# Reshaping a minibinder for a PrdX deacylase domain

The target is PrdX deacylase domain-containing protein 1 from Eumetazoa, possibly a single domain of it. Its binding site consists mostly of loops around a short stretch of strand, mixing hydrophobic side chains, charges and exposed backbone.

Target sequence: MKKLPCKMAATQGLCNRQGNLLVVIMAESGNHGGREELMAELKRLDIETEIVEHPEVFTVEAMMPHLQDISGVVGKNLFLKDKKKGLWLLTARHNRVVNLAKLAKTVGAPGGLRLADESVLQEKLGVTQGCVTPFALFNDRGKEVKFLLDRDLTDKGHPRVNFHPMTNVATLGMAPDDFLKFVRETGHEPILVNFDALE

Starting 78-residue minibinder: SRLEELAKKFEEEFEENGFGNTLAQAHNVIYQAVNQPTEESLKDYLKDLTRLYPYIKDEKFREILKEIIEEVKKKIEQ

Folding the sequences together gives this model.
């Protein structure tokens, strides 16, 4: 069957008013949720959020004027594959140096970990390279992506964890426990990684 | 080696002033190219860096990454 966005299916009488059900019925390469759909899901879960709008930036110097409005810790995200086509998302403290070989051994990723292809990123998570975020796990309806989480983000008393909300021109923050609630609601159980103990 | 010098330069600049997922991804690939190089893996790292390069818009990072890409190519030819 040809994949249809919910809006197109509605014009042909196939879409319900919630739209998301047809995305689940159709192949996963179809209408992924974006920032608007993420915010609706967070509201449904009763999660308090703070958001900072900013331009796309590539240096701390350029981001500095916006960091004054961001409390807590900022993460970085790597979308990875193993040798047996397993998919992994790593969310870590932004300044964490990650040895992918040691990580792969620790978490049992067959044959090591390396960056997954952008086409797979878009198909599974519905984001481009600059917009990788743990929030995109809500698009992984098949629950094929294993989620690795630097426990420093949630275990150090940070008031908020902050990530891109499906776009790299904003940063969305929430309490760490609410972040874990969200991730679990997407059907993903975080695999906590203690990078400080990793050799 | 020249690759190790460039990788250290990139890492120092990234830790001091780098921001964003794409630079973080590049930093990680560069780290692996230096610390776990095999002929097979170096070809994969080169592919990854080449794919990331057009998304990196900061001129200083682009200049360093371009040199790194050339050094990885040279290392593959060894």
């Amino acid at each position: 069957m040809k994949k249809l966005p919910c809006k197109m299916a509605a014009t042909q009488g196939l879409c319900n008013r919630q739209g998301n059900l047809l995305v689940v019925i159709m192949a996963e390469s179809g209408n992924h949720g974006g920032r608007e759909e993420l915010m609706a899901e967070l509201k449904r879960l009763d999660i308090e959020t703070e958001i900072v709008e900013h331009p796309e930036v590539f240096t701390v110097e350029a981001m500095m004027p916006h960091l004054q409005d961001i409390s807590g810790v900022v993460g970085k995200n790597l979308f990875l594959k193993d040798k047996k086509k397993g998919l992994w998302l790593l969310t870590a403290r932004h300044n964490r140096v990650v040895n992918l070989a040691k990580l792969a051994k620790t978490v049992g990723a067959p044959g090591g970990l390396r960056l997954a292809d952008e086409s797979v990123l878009q198909e599974k998570l519905g984001v481009t390279q600059g917009c990788v975020t743990p929030f995109a796990l809500f698009n992984d309806r098949g629950k094929e992506v294993k989620f690795l989480l630097d426990r420093d983000l949630t275990d150090k008393g940070h008031p908020r964890v902050n990530f891109h909300p499906m776009t790299n021109v904003a940063t969305l923050g929430m309490a760490p426990d609410d972040f874990l609630k969200f991730v679990r609601e997407t059907g993903h159980e975080p695999i906590l990684v203690n990078f400080d103990a990793l050799e | 080696s020249r690759l190790e010098e460039l990788a250290k330069k990139f890492e120092e600049e990234f830790e001091e002033n780098g921001f964003g997922n794409t630079l973080a991804q590049a930093h990680n690939v560069i780290y692996q190219a230096v610390n776990q190089p095999t002929e097979e893996s170096l070809k994969d790292y080169l592919k990854d860096l080449t794919r990331l390069y057009p998304y990196i818009k900061d001129e200083k990072f682009r200049e360093i990454l371009k040199e790194i890409i050339e050094e990885v190519k040279k290392k593959i030819e060894q």

Every structure and binding outcome here is a prediction from a modelled interface, not a measurement. Each trial edits the current lead, initially the starting binder.

## 1. Q36E

What happens when a binder loop gains a negative charge through Q36E?

The modelled interface improves, and the edit is kept. Q36 hydrogen-bonds to target N99 and rests against A101, whereas E36 only grazes A101. Nearby contacts rearrange, with binder Q32 gaining a hydrogen bond to the backbone of target L113, so the benefit may be indirect.

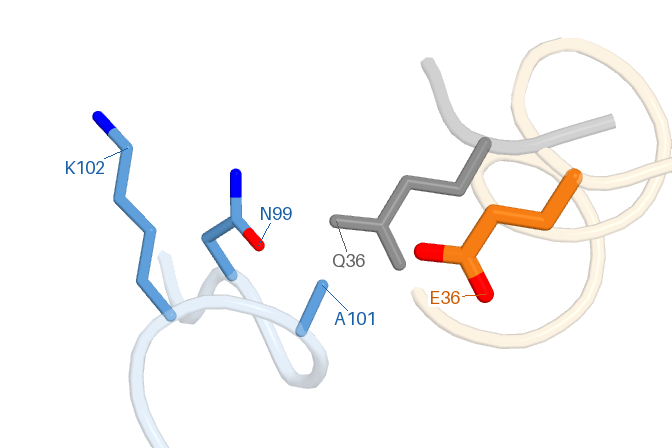
Q36E near target N99, A101 and K102, with the old side chain gray, the new one orange and target residues blue. Throughout, dashed lines are the polar contacts of just the one model drawn; some don't hold up in repeat predictions, and the text doesn't count them.

## 2. F61L

How does F61L, in the binder's fourth helix, fare?

It ranks far worse and is dropped. F61 only brushes target F58 and T59, and leucine has no lasting target contact. Binder N17 also loses its hydrogen bond to the backbone of target V60. The large penalty suggests that the ring supports the binder's own structure beside the interface.

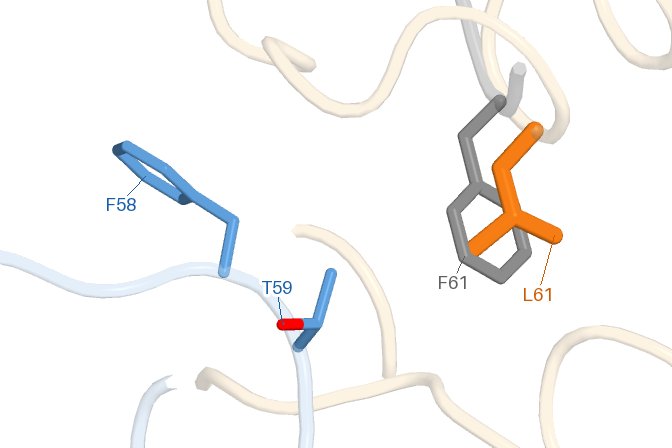
F61L beside target F58 and T59.

## 3. Q25E

What does Q25E, an acid for an amide in the binder's second helix, do?

It comes out far ahead in the prediction and joins the current lead. Like glutamine, E25 lies against target L78 and L115 and hydrogen-bonds to Q129. Elsewhere, binder K57 gains a salt bridge to target E56. A carboxylate may accept the Q129 bond more strongly, though such similar contacts do not fully explain the gain.

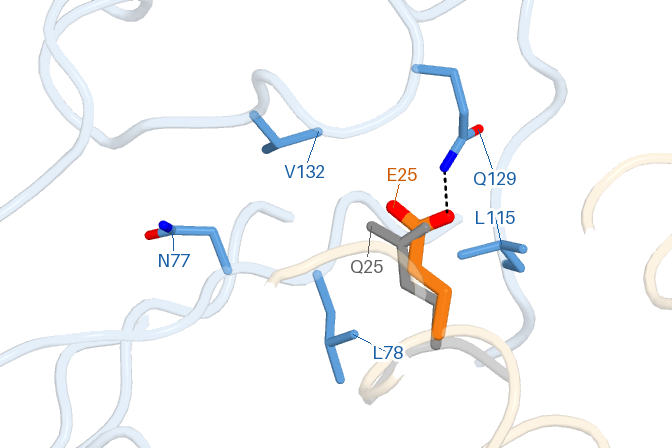
Q25E among target N77, L78, L115, Q129 and V132.

## 4. N21E

How does N21E, a helical turn earlier, compare?

It underperforms badly in silico and is not kept. Binder N21 hydrogen-bonds to the backbones of target N77 and V132, while E21 bonds to N77 but loses V132. Glutamate is longer and cannot donate a side-chain hydrogen bond, which may make it a poorer fit in this version of the binder.

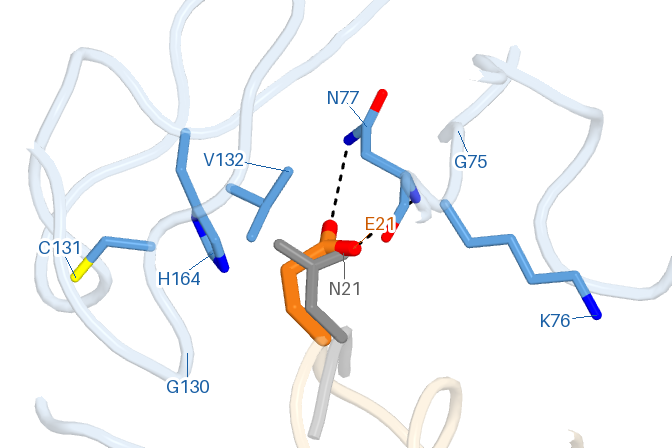
N21E with target K76, N77, G130 and V132.

## 5. V29A

What follows from shortening a second-helix side chain with V29A?

The modelled interface deteriorates sharply, so valine stays. Binder V29 sits against target L115, which alanine no longer holds, and binder Q32 loses its bond to the target backbone. Valine's branched side chain probably supplies hydrophobic cover that a lone methyl cannot.

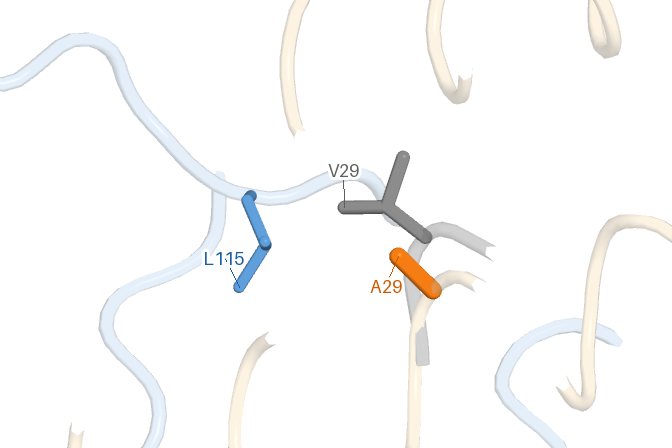
V29A opposite target L115.

## 6. Y31R+L52A

How does the binder respond to Y31R+L52A, in its second and third helices?

The pair is computed to be strongly unfavorable and is discarded. Y31 touches and hydrogen-bonds to target N99, whereas arginine only skims target V97. L52 leans on target Q129, a contact alanine loses. Either loss could matter, and this trial cannot separate them.

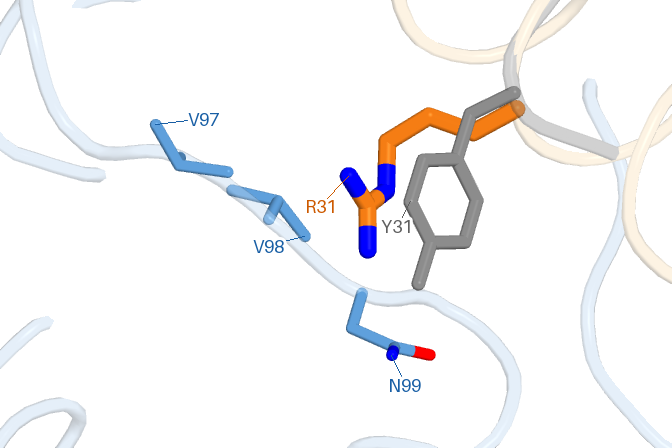
Y31R near target V97, V98 and N99.

## 7. A24D+R51N

Where does A24D+R51N, on the same two helices, rank?

It ranks far worse, leaving the current lead unchanged. A24 has only slight contact with target K76 and L78, while D24 meets both and forms a salt bridge with K76. N51, however, gives up arginine's contact with target E118 and hydrogen bond to Q129. The cost may lie in that lost reach or in burying aspartate; a new salt bridge does not guarantee a gain.

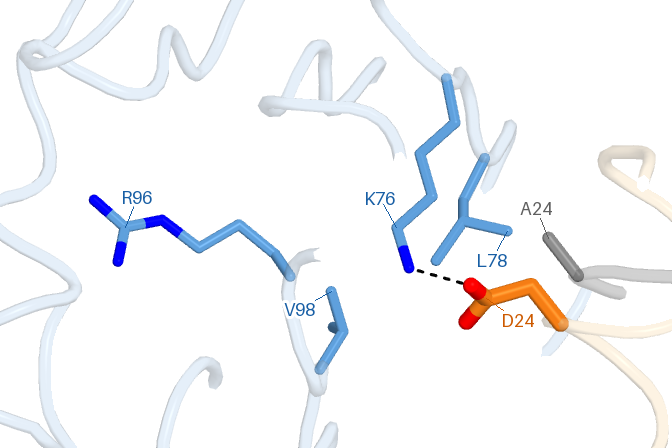
A24D with target K76, L78, R96 and V98.

## 8. N21E+N28Q

What if N21E returns with a second-helix partner, as N21E+N28Q?

The pair outperforms the current lead in silico, and both edits carry forward. E21 again loses target V132. Binder N28 touches target L100, but the longer Q28 also reaches L78 and hydrogen-bonds to the backbone of V98. Binder F14 and G18 pick up target H94. Since N21E alone ranks far worse from the same lead, N28Q appears to drive the reversal, although it is never tested alone.

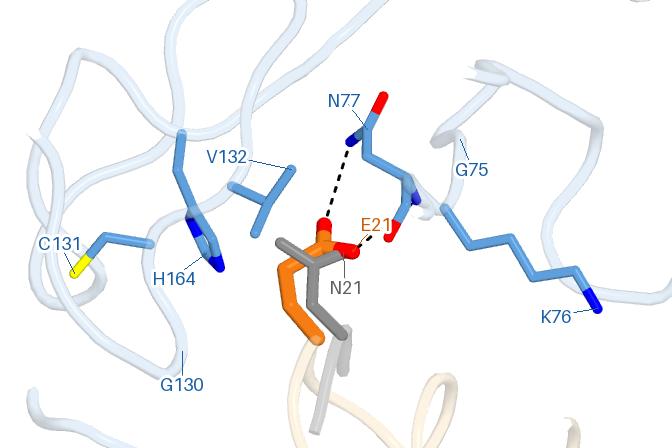
N21E amid target K76, N77, G130 and V132.

## 9. F19I

What is the effect of removing a ring from a binder loop with F19I?

The ranking is about the same, and F19 stays. Both residues nestle against target V57, F58, T59 and M63 and share a backbone hydrogen bond with F58. Hydrophobic bulk seems sufficient here, aromatic or not.

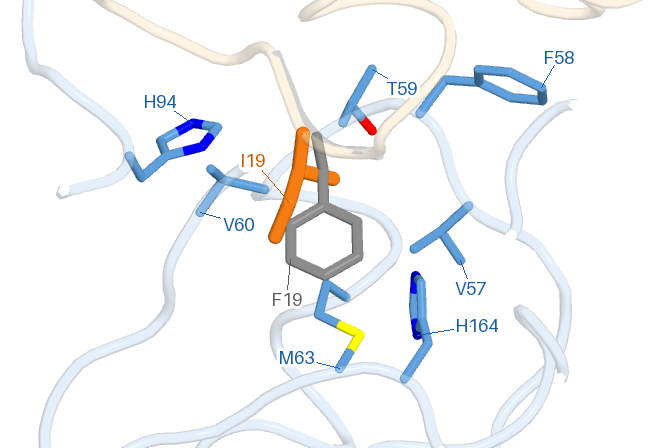
F19I against target V57, F58, T59 and M63.

## 10. K75L

How does K75L, which removes a charge from the binder's fourth helix, perform?

The prediction is essentially unchanged, and the edit is left out. Neither residue keeps contact with the target, which probably explains the indifference.

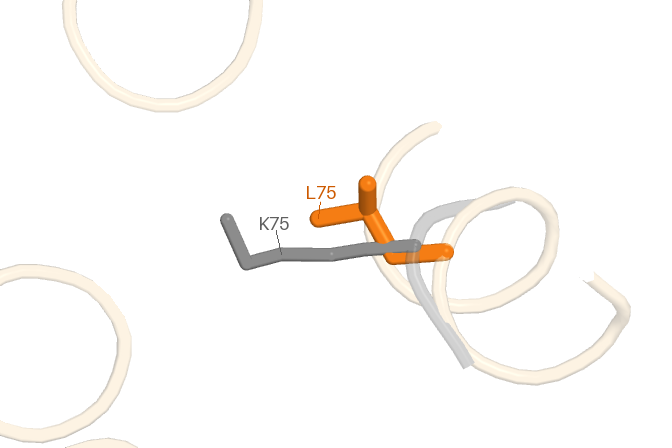
K75L, with no target residue close enough to show.

## 11. S41A

What comes of deleting a third-helix hydroxyl through S41A?

The variant ranks about level, so serine remains. Binder S41 has no persistent partner at this stage, and alanine only brushes target R114. A salt bridge forms between binder E40 and target K83 as another breaks between binder D48 and target R114, perhaps an even trade.

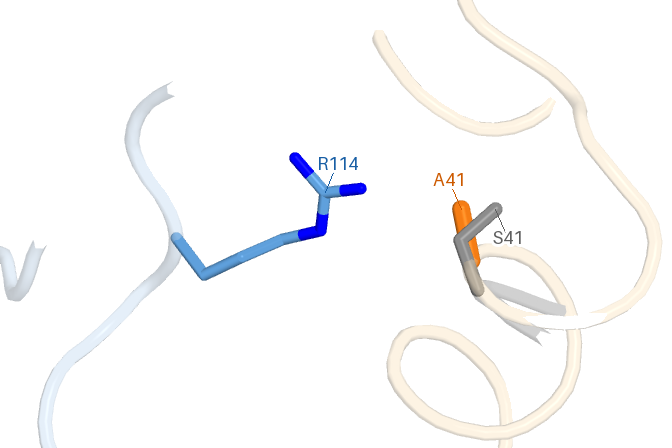
S41A near target R114.

## 12. Q28Y

How does an aromatic ring in the second helix, from Q28Y, fare?

It comes out behind in the prediction, and Q28 stays. Tyrosine preserves the contacts with target L78 and L100 and the bond to the V98 backbone, and also presses against V98. Yet binder F14 and G18 lose target H94, and binder A24 loses target K76. The larger ring may shift the binder away from these partners.

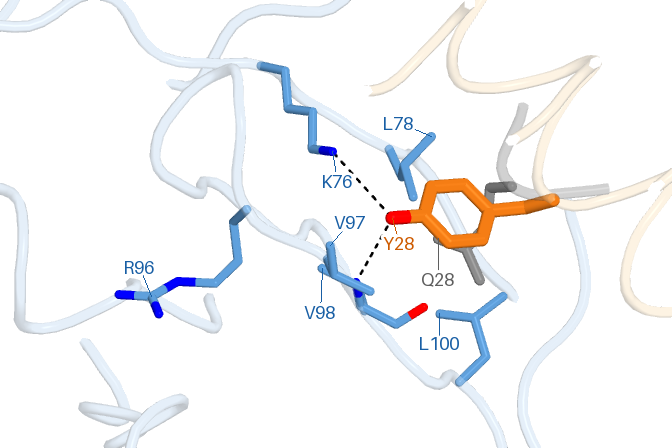
Q28Y among target K76, L78, V98 and L100.

## 13. E11S+F14W+N35V

What does E11S+F14W+N35V do across the binder's first two helices?

The combination is computed to be favorable and becomes the current lead. Position 11 stays clear of the target, W14 takes over phenylalanine's contact with target H94, and V35 grazes target N99 where asparagine had no stable partner. Binder Q28 and Y31 settle against target V98, while binder Q32 moves its hydrogen bond from the backbone of target L113 to that of L100. No single edit can take the credit.

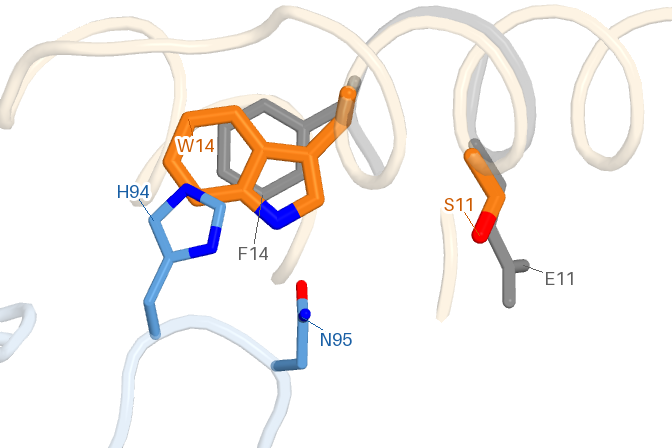
F14W and E11S with target H94 and N95.

## 14. Y31R+Q32G+K57H

How does Y31R+Q32G+K57H, spanning the second helix and a loop, compare?

It roughly ties with the current lead and is not adopted. R31 only skims target V97, V98 and N99, where tyrosine rests, and G32 loses glutamine's hold on target L100. H57 touches target F58 as lysine does. New contacts, including binder E15 with target V97, may compensate. Tolerance of Y31R here points toward L52A as the problem in trial 6, though the backgrounds differ.

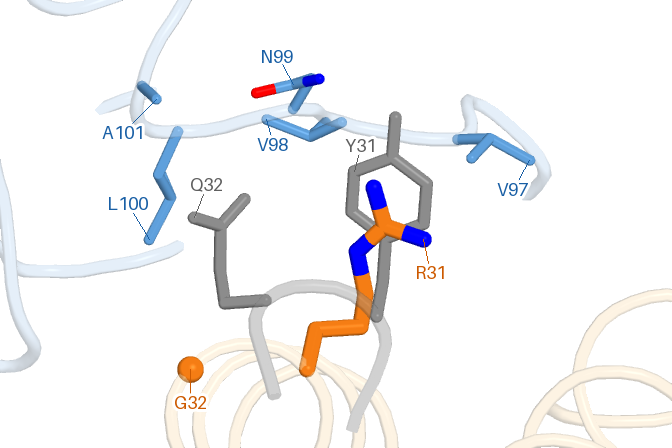
Y31R and Q32G beside target V97, V98, N99 and L100.

## 15. W14L

What happens when W14L puts a smaller hydrophobic residue in the first helix?

The modelled interface deteriorates, so W14 is retained. Leucine loses tryptophan's contact with target H94, and the hydrogen bond from the binder's G18 backbone to H94 disappears, as do salt bridges to target K83 and R114. Phenylalanine and tryptophan can both reach H94, suggesting that a broad aromatic face suits this histidine.

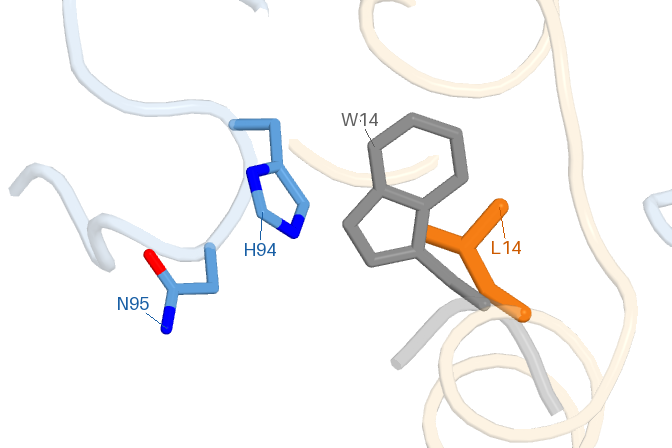
W14L near target H94 and N95.

## What the predictions favor

The best design comes from trial 13. It carries E11S+F14W+N21E+Q25E+N28Q+N35V+Q36E and ranks far better than the start.

Final sequence: SRLEELAKKFSEEWEENGFGETLAEAHQVIYQAVVEPTEESLKDYLKDLTRLYPYIKDEKFREILKEIIEEVKKKIEQ

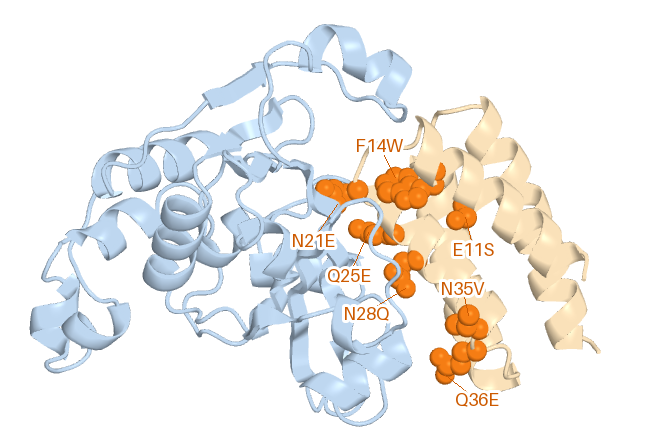
The final complex, with the target pale blue, the binder pale orange and side chains that differ from the start as orange spheres.

The binder's second helix carries the center of the modelled interface. The predictions favor glutamate at 25 for target Q129, valine at 29 for target L115, and glutamine at 28, which reaches the backbone of target V98 without tyrosine's bulk. Around this center, they favor an aromatic residue at 14 against target H94, a sizable hydrophobic residue at 19 against target V57, F58 and M63, and glutamate at 36, which ends up paired with target R114.

They disfavor alanine at binder position 29, tyrosine at 28, leucine at 14 or 61, and E21 without Q28. Shortening binder R51 or L52 also looks risky, although each is tested only alongside another edit.